The binder covered a patch on the putative HNH nuclease YajD made of one face of a helix and the loops that follow it. The helix offered mostly charged and polar side chains, while the loops offered leucines and prolines. The binder was an 88-residue minibinder that laid two helices across this surface. All structures and binding changes here came from a prediction model, and none was measured in the lab.

Target sequence: MPRKPKRPCSFPGCPELTDGRYCDMHQRQMDAYYNKYERDPQTRKRYDRRWKRIRDRYISEHPLCEECQKYGRLTPAEEVHHIIPLSKGGTNADSNLMSLCKQCHSSITAREGERWARR

Starting binder sequence: GEAIEARIEENEREIAEADRLAEQDEKAKAKNQEYLESLKASGNLTPEDLKVVERVEPEQPKIMAEMFDELEEEKAKYERMIRALKAQ

Here is the predicted structure of the unmutated complex.
Amino acid sequence: MPRKPKRPCSFPGCPELTDGRYCDMHQRQMDAYYNKYERDPQTRKRYDRRWKRIRDRYISEHPLCEECQKYGRLTPAEEVHHIIPLSKGGTNADSNLMSLCKQCHSSITAREGERWARR
Amino acid sequence: GEAIEARIEENEREIAEADRLAEQDEKAKAKNQEYLESLKASGNLTPEDLKVVERVEPEQPKIMAEMFDELEEEKAKYERMIRALKAQ
């Protein structure tokens, strides 16, 4: 029987070829993430606390809305936005985060919702 | 046995991660102070912009203190677990 052609891992930046959506390493990572959230309340609490820390640290380093700054305005940041959503392979790395005021967060979220709905 | 030692090592890793995060928090504090001071020193702030800076300045130390307290609470929890595991 001919072998199925391999395809690149769907995790952003991963060069590995795989038979599935993710290479073995990233598939285990994705499975571990979902299993921990659903199996162990202490682990879920730890992950929620972990995100809160990342968010608070990022805002402490970026206390002004990054979107407003593009237009020369200084507005306090109140939210942290994932540029690429976690569900689409994004990470919590600083390169994938933006600090935003509530207005910009709502506008960007609505724009992204419309974009994903069309595609 | 080996299962107890694995649990101790897991808790020790959590303590080490908390120490790493505390170090990261100190860098974030310094970075925030440098950023806000640089913004004020630029001379480009309108009175309205200065009000925004003055509003955010005191909130960042409050956030950082809360983060420190949470790390200390987590470390104490893991240290208690290690002591309990070693008593078995």

At the start, the binder's first helix ran from Leu21, on target Arg53, to Tyr35, on target Pro63 and Leu64. Its second helix came back from Asp49 and Val52, on the target loop around Leu74, to Glu74, beside target Arg49. Each mutant was made from the best design so far and compared with it.

The first mutant changed binder Gln60 to Asn. The glutamine, in the second helix, had rested against target Ser60 and Pro63. This mutant scored below the starting design, and the model could not place it on the target with confidence. Asparagine keeps the amide but is one carbon shorter, so the position may have needed the longer reach.

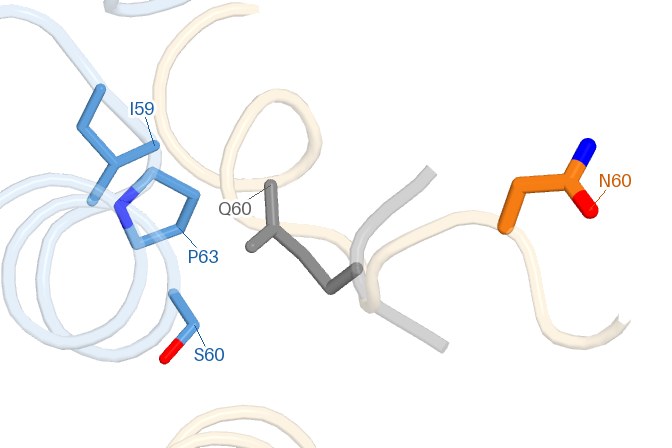
Gln60 to Asn laid onto the earlier pose near target Ile59, Ser60 and Pro63, with the old side chain in gray, the new one in orange and target residues in blue. Dashes in these pictures mark polar contacts in a single prediction; some don't hold up in repeat predictions, and the text doesn't count them.

In the binder's first helix, Ala28 to Glu was paired with Lys31 to Asn. Both original residues had touched target Glu61. By the model, the result was less likely to bind than the starting design, and its position on the target was uncertain. Adding a negative charge and removing a positive one beside a glutamate could have caused repulsion, though the two effects were not separated.

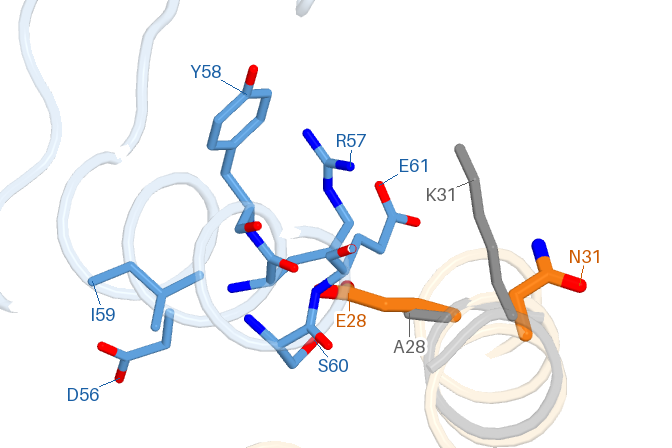
Ala28 to Glu and Lys31 to Asn, laid onto the earlier pose beside target Asp56 through Glu61.

Met81 to Lys altered a residue late in the binder's second helix that had no regular contact with the target. The mutant scored above the starting design and became the best design so far. Lys81 made no lasting contact either, but binder Asn32 gained a hydrogen bond to the backbone of target Ser60. Lysine generally suits an exposed helix surface, although the contacts did not explain this distant effect.

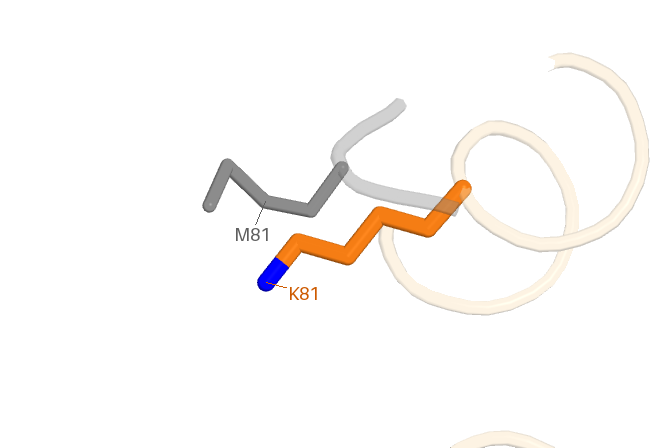
Met81 to Lys, with no target residue near enough to be drawn.

With Lys81 carried forward, the next mutant combined Pro47 to Lys and Val52 to Leu in the second helix. Pro47 had made no consistent contact, whereas Val52 had sat against target Leu74, Thr75 and Pro76. The pair scored far below the best design so far and gave no reliable pose. Leucine may have been too large for that loop, or losing the proline may have altered the start of the binder helix.

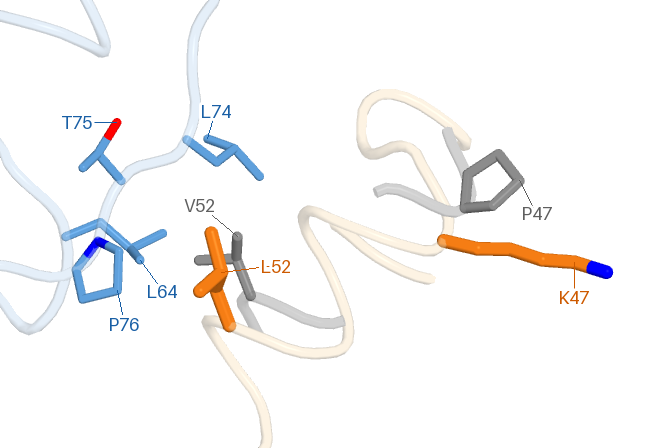
Val52 to Leu and Pro47 to Lys, laid onto the earlier pose with target Leu64, Leu74, Thr75 and Pro76.

Further along the same helix, Val56 to Gly came with Ile63 to Leu. Binder Val56 had touched target Pro63, Leu64 and Pro76, and binder Ile63 had touched target Asp56. The model judged this mutant far less likely to bind and found no convincing placement for it. Glycine removes the nonpolar side chain and tends to loosen a helix, which made it a plausible cause, but this pair alone could not establish that.

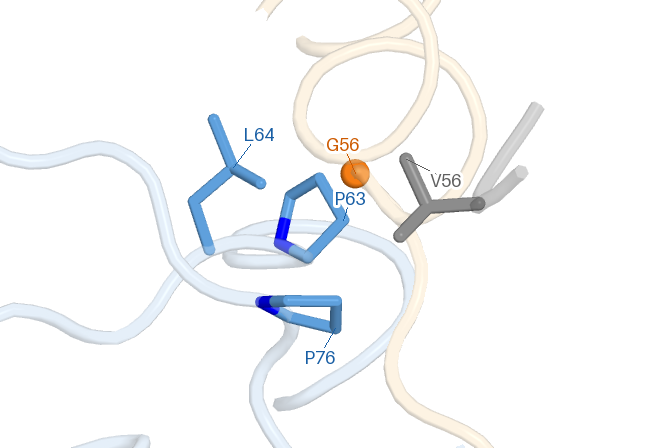
Val56 to Gly, laid onto the earlier pose beside target Pro63, Leu64 and Pro76.

Glu14 to Gln and Lys29 to Tyr changed two residues of the binder's first helix, neither in regular contact with the target. Together they scored below the best design so far, and the pose became uncertain. Both mutations removed a charge and might have affected the binder's own helix, but the contacts offered no explanation.

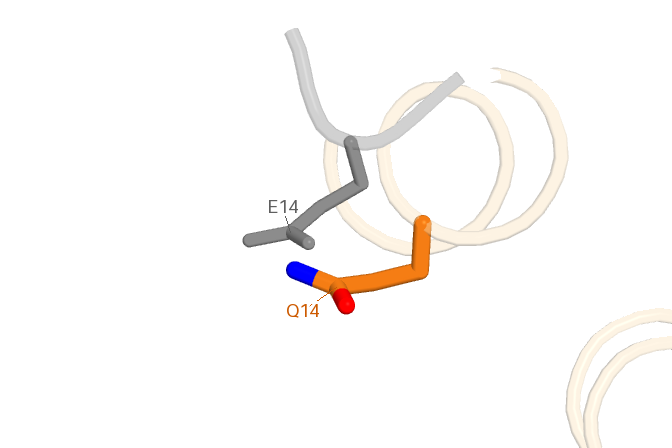
Glu14 to Gln, with no target residue within drawing range.

Another first-helix mutant joined Ala28 to Arg with Leu39 to Phe. The alanine had lain against target Glu61, and the leucine had only grazed target Leu64. Binding was far less likely by the model, which settled on no clear pose. Arginine could in principle have paired with the glutamate, but it also brought bulk and positive charge near target Arg57. Crowding by either larger side chain was a possible cause.

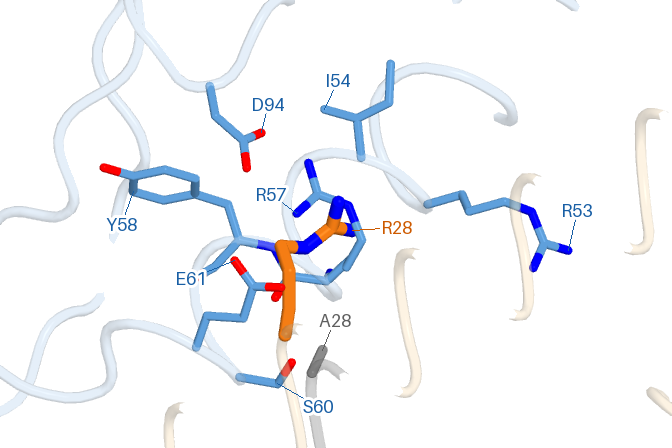
Ala28 to Arg, laid onto the earlier pose among target residues including Arg53, Arg57, Ser60 and Glu61.

Asn32 to Gly and Tyr35 to Lys were made together, about a turn apart in the first helix. Asn32 had touched target Ser60 and hydrogen-bonded to its backbone. Tyr35 had covered target Pro63 and Leu64 and hydrogen-bonded to target Gln69. This mutant scored far above the best design so far, and both mutations were kept alongside Lys81.

Lys35 formed hydrogen bonds to target His62 and the backbone of target Glu61, while Gly32 lightly brushed target Ser60, Glu61 and Pro63. Binder Leu36 also came to rest on target Leu64. A lysine amine suits the exposed carbonyls at the end of a helix, and removing bulk may have let the binder settle more closely there. Neither mutation was tested alone, so the credit belonged to the pair.

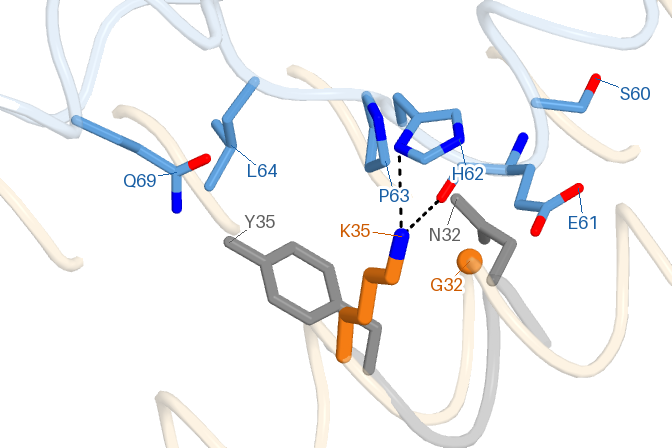
Tyr35 to Lys and Asn32 to Gly, with target Ser60 through Leu64 and Gln69.

On that new background came Lys31 to Gln, Asp49 to Leu and Leu71 to Arg. Binder Lys31 had formed a salt bridge with target Glu61, Asp49 had touched target Leu74, and Leu71 had leaned on target Arg53. The combination scored far below the best design so far and could not be placed reliably. Losing the salt bridge and setting one arginine against another were both plausible costs. The part played by Leu49 remained unknown.

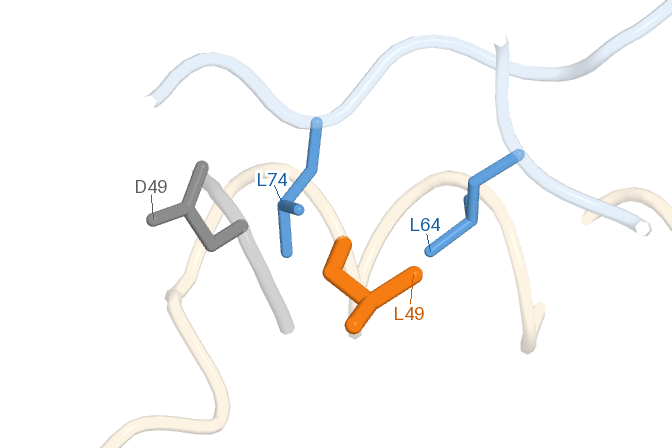
Asp49 to Leu, laid onto the earlier pose near target Leu64 and Leu74.

Gln24 to Ala was combined with Leu45 to Trp. The glutamine had lain along target Arg57, and the leucine, in the loop between the binder's helices, had just reached target Leu74. By the model, this mutant was far less likely to bind, and no dependable pose emerged. Alanine may have given up useful contact with the arginine, or the large tryptophan ring may not have fitted beside the target loop.

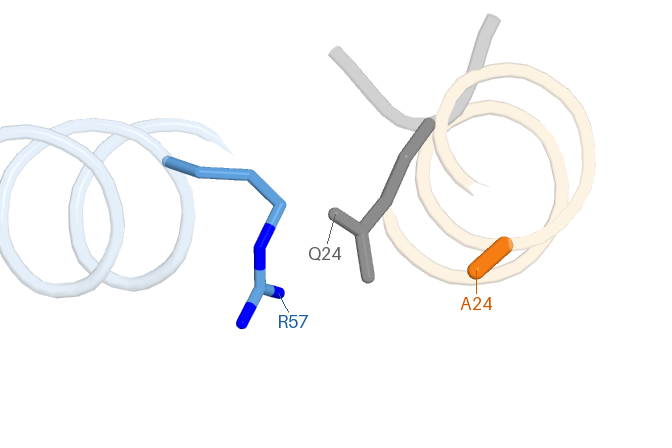
Gln24 to Ala, laid onto the earlier pose beside target Arg57.

Binder Ile63 to Leu was then tried alone, at the position that touched target Asp56. It scored about level with the best design so far and was not kept. Leu63 held the contact with target Asp56 and also reached target Ser60, while binder Ala28 lost contact with target Arg57. The position seemed to accept either nonpolar isomer. That pointed to Gly56 as the likelier problem in the earlier pair, although the background had since changed.

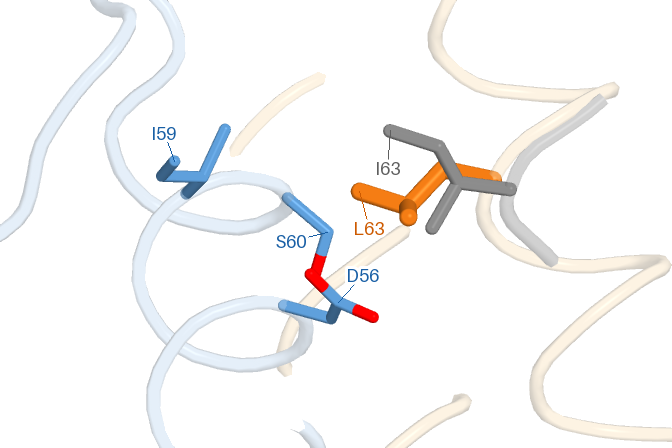
Ile63 to Leu near target Asp56, Ile59 and Ser60, with the old binder laid onto the new pose.

The next mutant carried Leu36 to Ile, Ile63 to Asn and Glu74 to Gln. Binder Leu36 had rested on target Pro63 and Leu64, Ile63 had met target Asp56, and Glu74 had skimmed target Arg49. It scored far below the best design so far. Ile36 retained target Pro63 but lost Leu64, and neither Asn63 nor Gln74 made a lasting contact. Thinner nonpolar packing and the loss of a negative charge near the target's arginines could both have contributed.

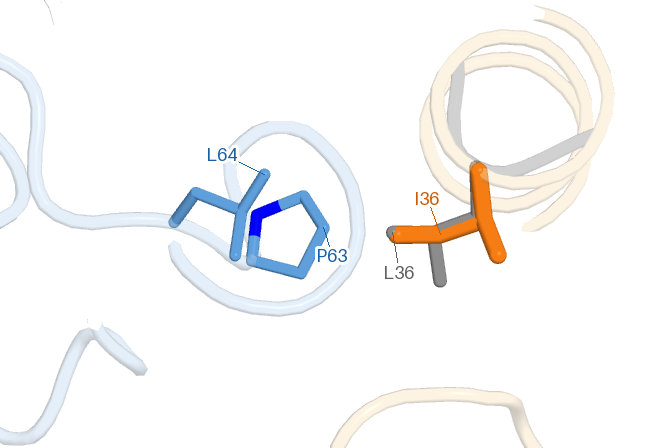
Leu36 to Ile beside target Pro63 and Leu64.

Binder Val52 to Leu returned as a single mutation, with the valine still seated against target Leu74, Thr75 and Pro76. The model rated the mutant far less likely to bind and could not position it confidently. This mutation was therefore enough to cause a large drop without any change at binder Pro47. Since both side chains are nonpolar, shape was the likely reason, with the compact valine fitting where the longer leucine did not.

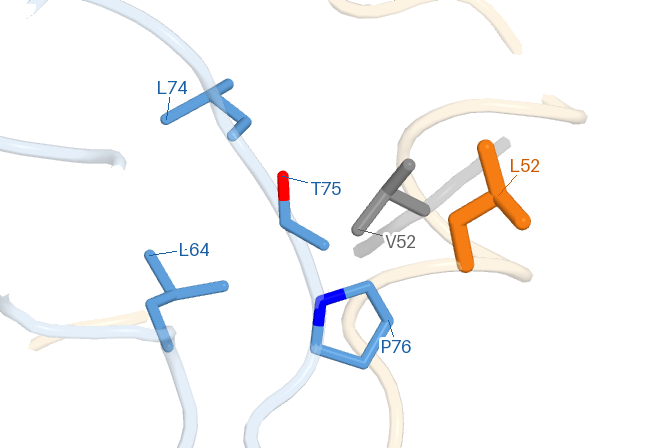
Val52 to Leu beside target Leu64, Leu74, Thr75 and Pro76.

Ala18 to Leu, Gln24 to Leu and Asp25 to Ser were introduced together in the first helix. Ala18 had made no regular contact, Gln24 had touched target Arg57, and Asp25 had formed a salt bridge with target Arg53. The mutant scored above the best design so far, and all three mutations were carried forward.

Leu18 lightly touched target Arg53, Leu24 grazed target Arg57, and Ser25 lay against Arg57 as well. The second helix shifted its contacts too. Binder Gln60 gained target Ile59 but lost a hydrogen bond to the backbone of target Ser60, and binder Met64 took over from Met67 on target Asp56 and Arg57. This repacking may have outweighed the lost salt bridge, but no single mutation could be credited.

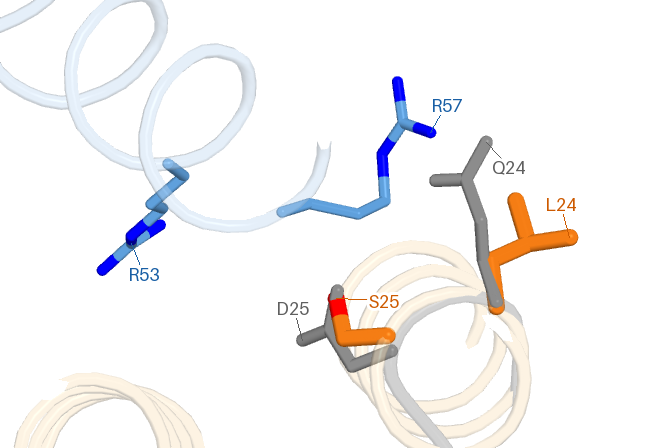
Asp25 to Ser and Gln24 to Leu, with target Arg53 and Arg57.

From there, Lys29 to Leu, Lys35 to Arg and Val56 to Ile were combined. Binder Lys29 had brushed target Ser60, Lys35 had hydrogen-bonded to target His62 and the Glu61 backbone, and Val56 had sat against target Pro63 and Pro76. Predicted binding became far less likely, with no trustworthy pose. Arginine keeps the charge of lysine and isoleucine the branching of valine, but each is larger and may have disturbed a close fit. An effect of Leu29 could not be excluded.

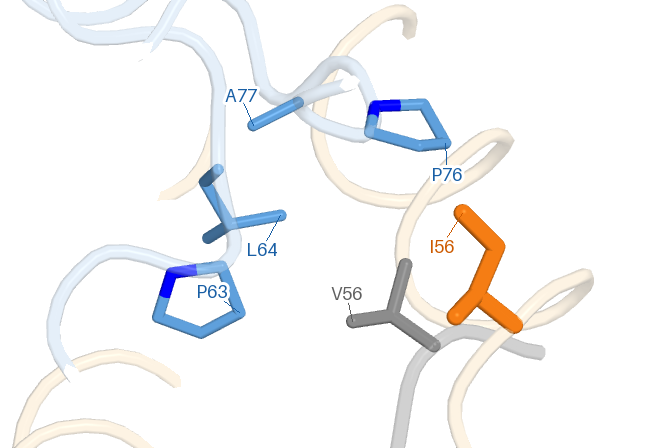
Val56 to Ile, laid onto the earlier pose near target Pro63, Leu64, Pro76 and Ala77.

Leu24 to Phe, Lys29 to Arg and Val53 to Tyr changed binder residues that had made only glancing contact with target Arg57, Ser60 and Leu74, respectively. This mutant scored below the best design so far. Phe24 lay more fully on Arg57, Arg29 still only brushed Ser60, and Tyr53 had no consistent contact. Binder Ala28 gained target Glu61, but binder Gln60 lost target Ile59 and binder Met64 lost target Arg57. The larger side chains may have favored first-helix contacts at the expense of the second helix.

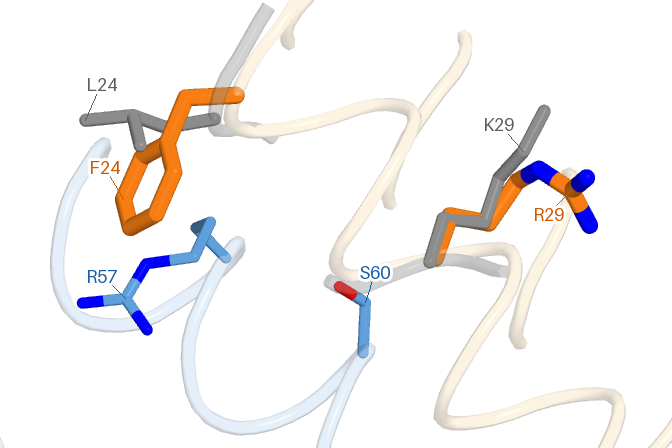
Leu24 to Phe and Lys29 to Arg, with target Arg57 and Ser60.

Another mutant brought together Leu24 to Val, Ala28 to Leu and Gln60 to Asp. Binder Leu24 had grazed target Arg57, Ala28 had rested on that same arginine, and Gln60 had touched target Ile59 and Ser60. By the model it was far less likely to bind, and its placement was unresolved. The result echoed earlier mutants that enlarged binder position 28 or shortened position 60, so crowding and lost reach were both possible causes.

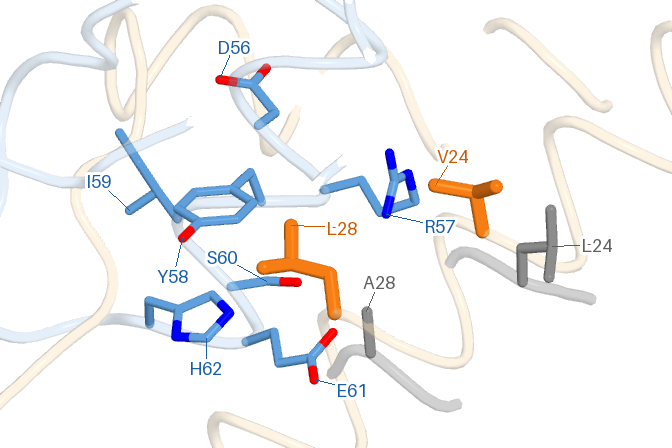
Ala28 to Leu and Leu24 to Val, laid onto the earlier pose beside target Asp56 through His62.

The best design overall carried Ala18 to Leu, Gln24 to Leu, Asp25 to Ser, Asn32 to Gly, Tyr35 to Lys and Met81 to Lys. It scored far above the starting design, and the model was confident of its interface.

Final binder sequence: GEAIEARIEENEREIAELDRLAELSEKAKAKGQEKLESLKASGNLTPEDLKVVERVEPEQPKIMAEMFDELEEEKAKYERKIRALKAQ

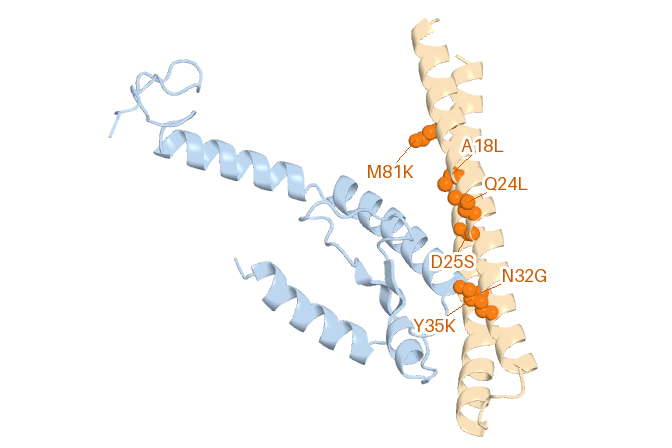
The whole final complex, with the target in pale blue, the binder in pale orange and the side chains that differ from the start as orange spheres.

Against the target's loops, the predictions favored nonpolar side chains of closely matched size. Binder Val52 sat on target Leu74, Thr75 and Pro76, binder Val56 on target Pro63 and Pro76, and binder Leu36 on target Pro63 and Leu64. At the end of the target helix, they favored binder Gly32 together with Lys35, which hydrogen-bonded to target His62 and the Glu61 backbone, and a positive Lys31 beside that glutamate. Along the helix, the favored design placed small residues, Ser25 and Ala28, against target Arg57, a long Gln60 on target Ile59 and Ser60, and nonpolar Ile63 and Met64 on target Asp56, with leucine about equally acceptable at binder position 63. Target Arg53 was met by binder Leu21, Met67 and Leu71 and by a salt bridge from Glu74.

The clearest things to avoid in the binder, each shown by a single mutation, were lengthening Val52 to Leu and shortening Gln60 to Asn. With less certainty, because the mutations came in groups, the predictions also disfavored enlarging Ala28, removing the charge of Lys31, swapping Lys35 for arginine, making Val56 smaller or larger, making position 63 polar, and placing an arginine at position 71 against target Arg53.